Client: Which surface does this 72-residue minibinder cover on its target, a hemerythrin-like domain-containing protein from Geobacteraceae?

Target: MAQQSSSLQHSKQLFDLLKTDHREAEKLMKQIESAAHEKREDLFATLKQKLTLHMQIEEKEFYPKLQKIEEMEDQVEDALQEHREAKEYLADLEDLDQDEEEWLSSFQDMQEAIQHHVEDEEEEIFPDCKKFLSEEQLSEIGQRCMQMKQQSQPSSSRTAGQPKQAKKQPGSRSHKTV

Starting binder: NNNNEERMYYLMQYILELEMILLEIDEMMEEIRSQGESPEAEELLKELQEIYDILERILQILQEAFQEVANQ

Consultant: Its two helices cover two helical stretches of the target, where glutamines and charged residues surround a leucine and a methionine. All structures and binding changes here are computed predictions, not observations. Each candidate is compared with the reference, the best design so far.

Client: Is predicted binding stronger or weaker with p.Leu23Ile + p.Glu56Asp?

Consultant: Stronger, making this the reference. Ile23 keeps leucine's contacts with target Arg23 and Glu24 but loses Ala160, while binder residue 56 only grazes the target before and after. Binder Glu19 also escapes the like charge of target Glu24, which may help. Neither swap can take sole credit.

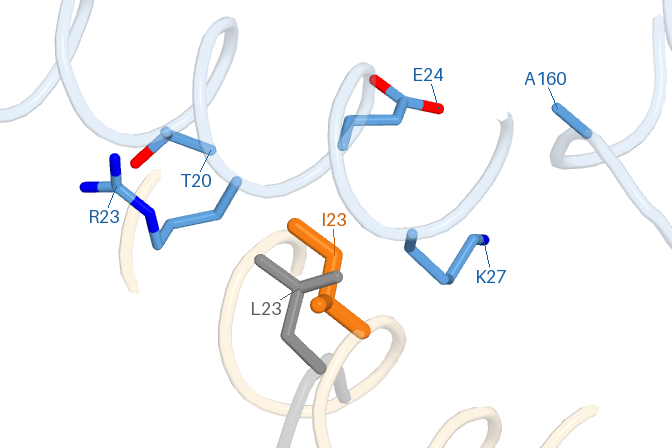
p.Leu23Ile near target Arg23 and Glu24, with the old side chain gray, the new orange and target residues blue. The close-ups each come from a single predicted structure, whose polar contacts are dashed; the text counts only contacts that most of the models share.

Client: Would p.Ile23Ser + p.Phe66Gln likely compromise the binder's hold?

Consultant: Yes, severely, the predictions say. Ile23 rested against target Arg23 and Glu24, and Phe66 against Met146, Gln147 and Gln150. No reliable pose emerges, so lost hydrophobic packing is only an inference.

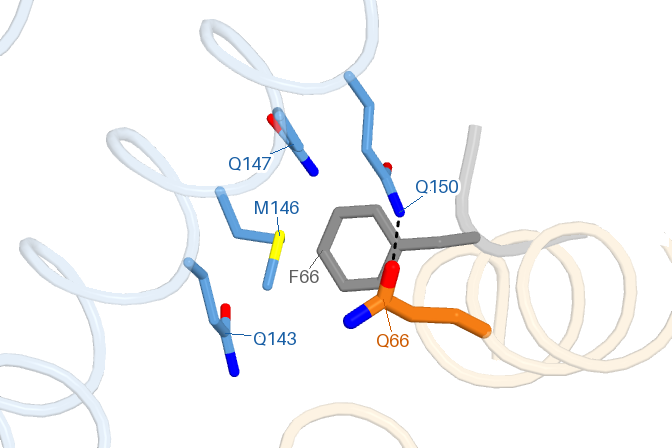
p.Phe66Gln near target Met146, Gln147 and Gln150.

Client: Is binding enhanced by p.Leu16Met + p.Glu19Ile?

Consultant: No, predicted binding is greatly diminished. Leu16 touched target Asp16, Leu17 and Met146, and Glu19 formed a salt bridge with Lys149. Isoleucine cannot make that bridge, but the variant's placement is uncertain and either swap could be responsible.

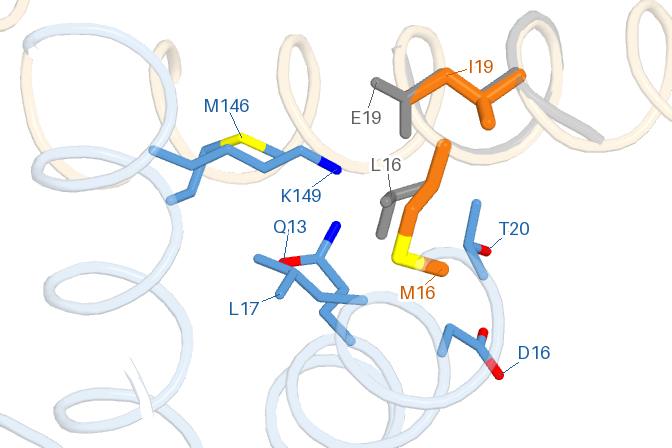
p.Leu16Met + p.Glu19Ile overlaid on the reference pose, near target Leu17, Met146 and Lys149.

Client: What happens if we go with p.Glu5Lys?

Consultant: Predicted binding is roughly unchanged. Both residues hydrogen-bond to target Gln143 through their backbone, which may explain why reversing the charge matters little.

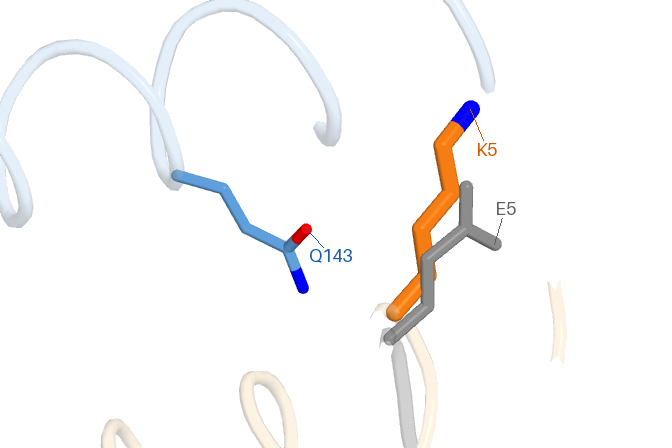
p.Glu5Lys near target Gln143.

Client: Does binding rise after p.Tyr9Asn?

Consultant: No, it is predicted to fall. Tyrosine lay against target His10 and Gln13. In a shifted pose, asparagine keeps His10 and the backbone hydrogen bond to Gln13, but loses the Gln13 packing. A new hydrogen bond to target Gln143 apparently cannot replace the ring.

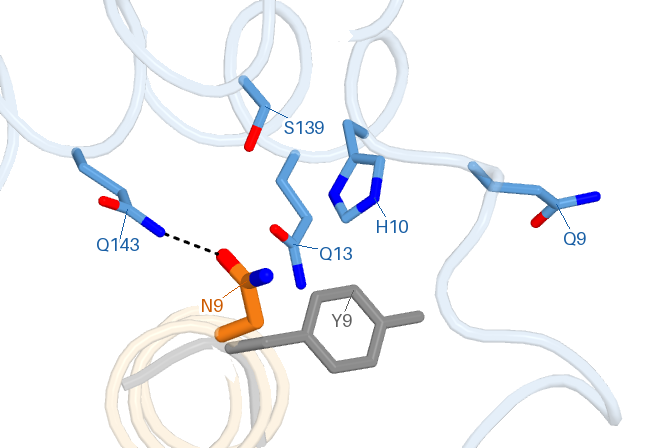
p.Tyr9Asn near target His10, Gln13 and Gln143.

Client: Pick the word for p.Glu27Trp + p.Glu30His: stronger or weaker?

Consultant: Weaker, as modelled. Trp27 keeps target Lys27 and adds Lys30, while His30 settles against Gln31, previously just brushed. However, the binder moves and its Ile23 loses target Arg23. Removing two acids near target lysines may also hurt.

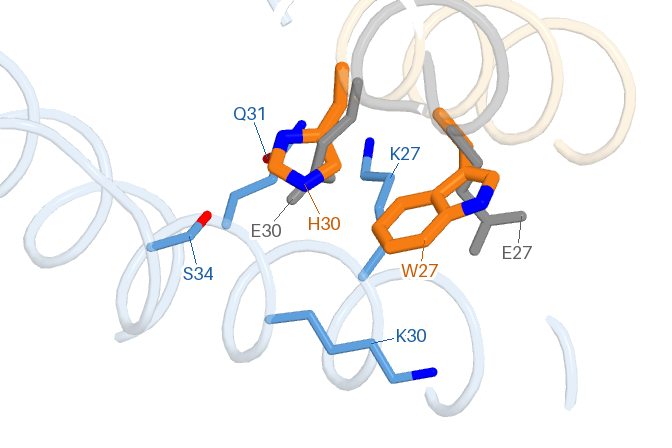
p.Glu27Trp + p.Glu30His near target Lys27, Lys30 and Gln31.

Client: Would p.Phe66Val loosen the hold?

Consultant: Yes, that is the prediction. Phenylalanine spanned target Met146, Gln147 and Gln150; valine reaches only Gln150. The pose changes, and binder Met12 loses target Gln13 and Leu17, suggesting the large ring helps seat both helices.

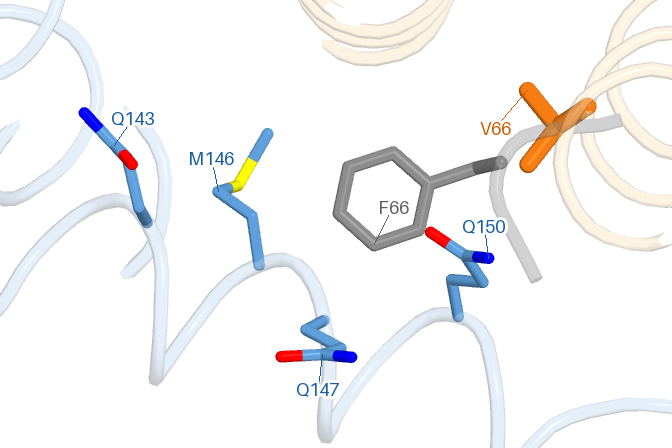
p.Phe66Val near target Met146, Gln147 and Gln150.

Client: Does p.Leu16Ile enhance binding?

Consultant: Yes, predicted binding is enhanced, and this becomes the reference. Ile16 retains target Asp16, Leu17 and Met146 and adds Gln13. As the binder resettles, its Met12 trades target Leu17 for Gln143, which its Met8 releases. Branching nearer the backbone may fit this patch better while keeping it hydrophobic.

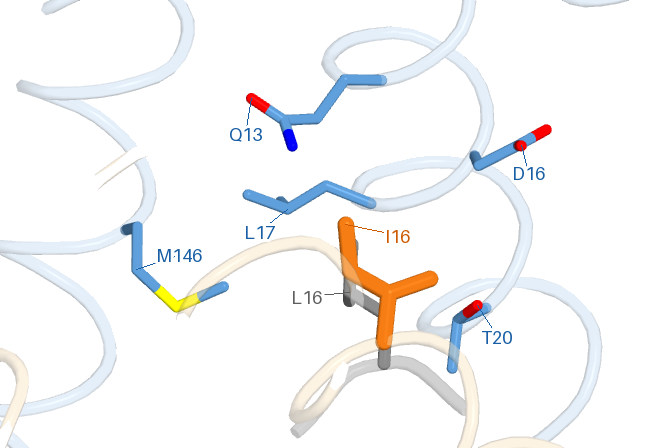
p.Leu16Ile near target Gln13, Asp16, Leu17 and Met146.

Client: What happens with p.Asp56Gln + p.Gln67Leu?

Consultant: Little change is predicted, so the reference stays. Residue 56 has no lasting contact either way. Leu67 keeps target Gln150 and adds Gln151, but these polar neighbours may offer leucine little reward.

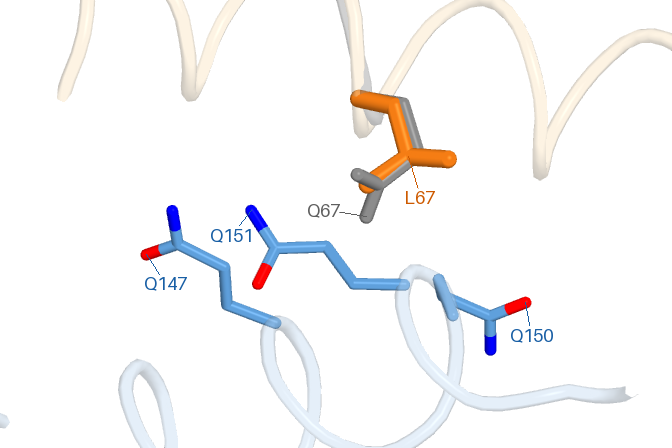
p.Gln67Leu near target Gln150 and Gln151, with the old binder overlaid on the new pose.

Client: Tell me whether binding rises after p.Ile23Lys + p.Phe66Leu.

Consultant: No, computed binding falls sharply. Residue 23 exchanges target Glu24 for Lys27 while keeping Arg23, placing lysine beside two positive charges. Leu66 retains only target Met146. The binder shifts, and its Asp26 loses packing on target Lys27 and a hydrogen bond to Gln31, though its Glu30 picks up both partners. Repulsion and the missing ring could each contribute.

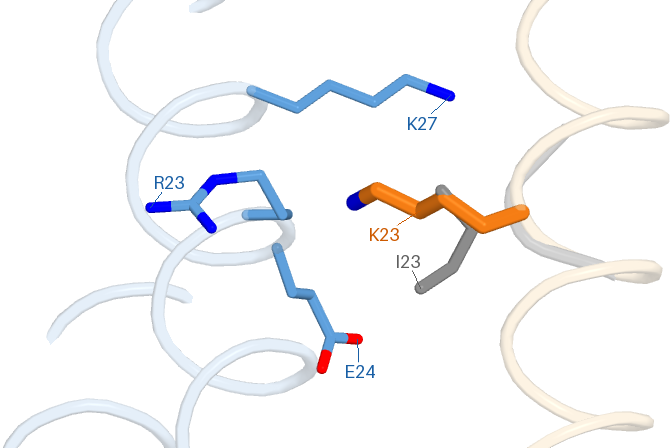
p.Ile23Lys near target Arg23, Glu24 and Lys27, with the old binder overlaid on the new pose.

Client: Stronger or weaker with p.Asp56Gln alone?

Consultant: Neither; the predictions are about equal. Aspartate had no stable partner, and glutamine merely brushes target Ser156 and Ser157.

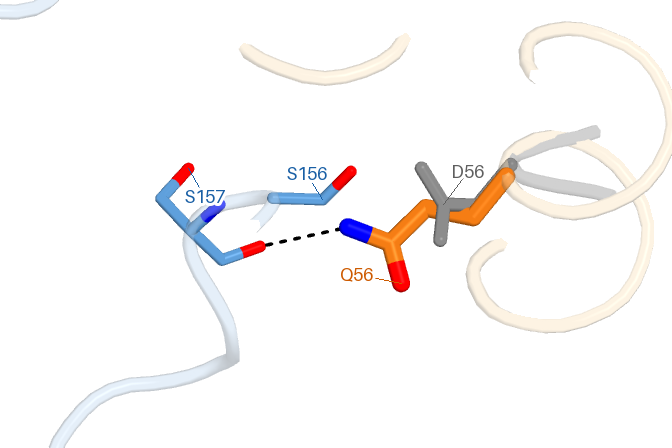
p.Asp56Gln near target Ser156 and Ser157, with the old binder overlaid on the new pose.

Client: Would p.Glu64Asp compromise the hold?

Consultant: Unlikely; it is expected to stay about the same. Neither acid steadily touches the target. The pose moves and binder Ile16 loses target Met146, while binder Met8 and Glu30 gain contacts.

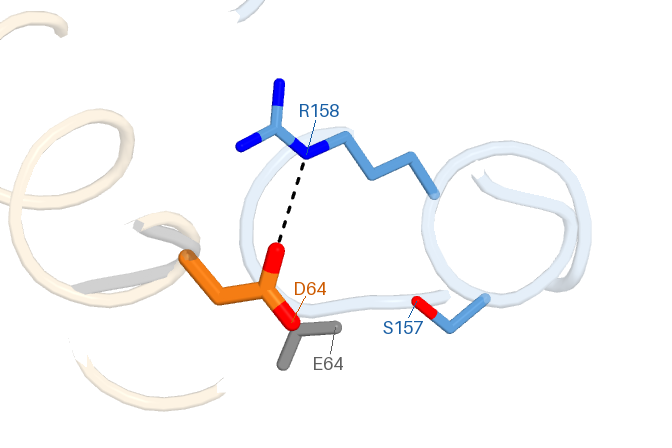
p.Glu64Asp with target Ser157 and Arg158, the old binder overlaid on the new pose.

Client: Is binding enhanced by p.Gln13Val + p.Ile15Asp?

Consultant: No, it is greatly diminished in the predictions. Val13 touches target Gln13 but loses the hydrogen bond. Asp15 puts a charge against target Met146, formerly met by isoleucine, which is plausibly costly despite a new hydrogen bond to Gln150. The altered pose also brings binder Glu19 near the like-charged target Asp21. The swaps' effects cannot be separated.

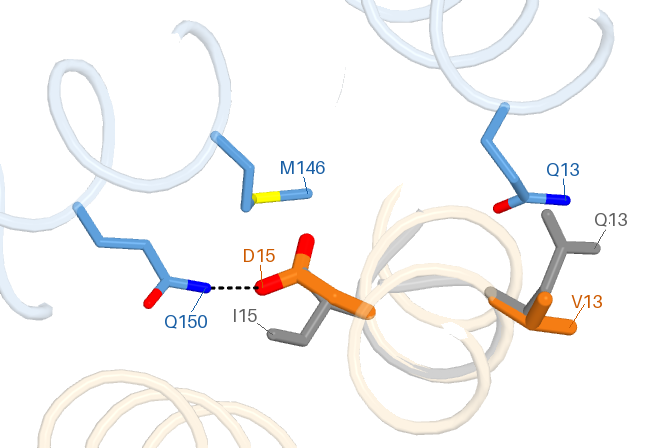
p.Gln13Val + p.Ile15Asp near target Gln13, Met146 and Gln150, with the old binder overlaid on the new pose.

Client: What does p.Glu5Lys do on the current reference?

Consultant: Nothing much to predicted binding. Either residue only skims target Gln143.

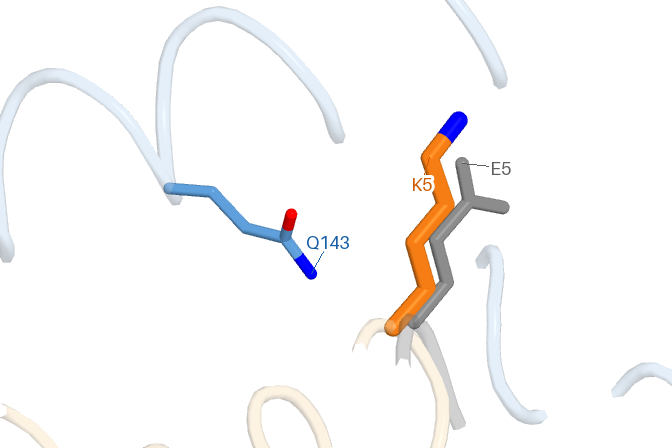
p.Glu5Lys beside target Gln143.

Client: Does binding rise after p.Gln13Glu?

Consultant: No, modelled binding stays flat. Glutamate preserves the hydrogen bond to target Gln13 and also leans against it; its similar shape probably lets it stand in.

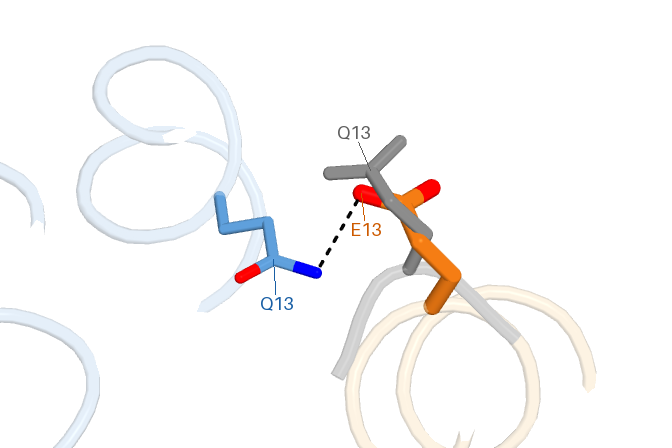
p.Gln13Glu near target Gln13.

Client: And p.Asp56Gln + p.Glu64Asp: stronger or weaker?

Consultant: Neither, as predicted. Both positions lack persistent contacts before and after. Elsewhere, binder Met8 gains target Gln143 and binder Ile16 loses target Met146.

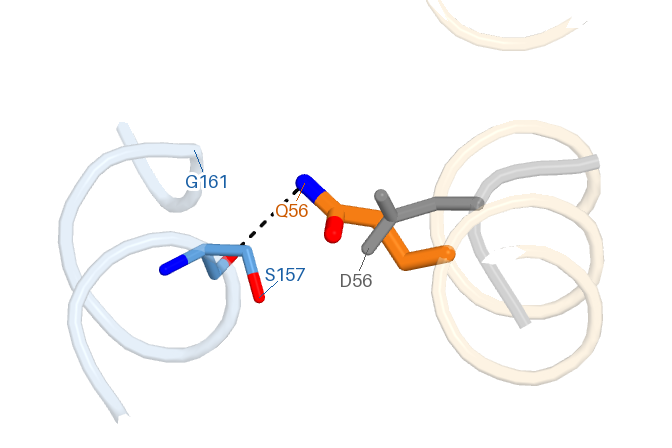
p.Asp56Gln with target Ser157 and Gly161.

Client: Which design is best overall?

Consultant: The one carrying p.Leu16Ile + p.Leu23Ile + p.Glu56Asp. It is predicted to bind far better than the start, with a confidently modelled interface.

Final binder: NNNNEERMYYLMQYIIELEMILIEIDEMMEEIRSQGESPEAEELLKELQEIYDILDRILQILQEAFQEVANQ

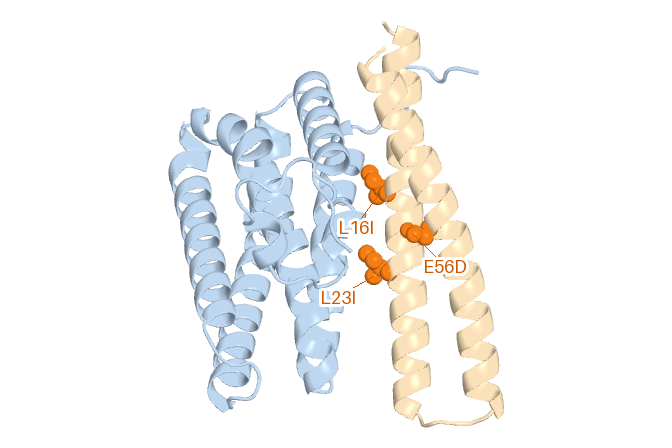
The final complex, target pale blue and binder pale orange, with side chains changed from the start as orange spheres.

Client: What does this target want from a binder?

Consultant: The predictions favor hydrophobic side chains around target Met146, supplied by binder Met12, Ile15, Ile16 and Phe66. Single swaps support isoleucine over leucine at 16, phenylalanine over valine at 66, and tyrosine over asparagine at 9, facing target His10 and Gln13.

The favored design also places Ile23 against target Arg23 and Glu24, and pairs its acidic Glu19 and Asp26 with target Lys149 and Lys27, though none of these contributions is isolated. Binder position 13 accepts glutamine or glutamate as a hydrogen-bond partner, and positions 5, 56, 64 and 67 tolerate the swaps tried.

The predictions argue against shrinking the aromatics at 9 and 66. Less certainly, since these come from paired swaps, they discourage aspartate at 15, serine or lysine at 23, methionine at 16 with loss of the acid at 19, and rings replacing the acids at 27 and 30.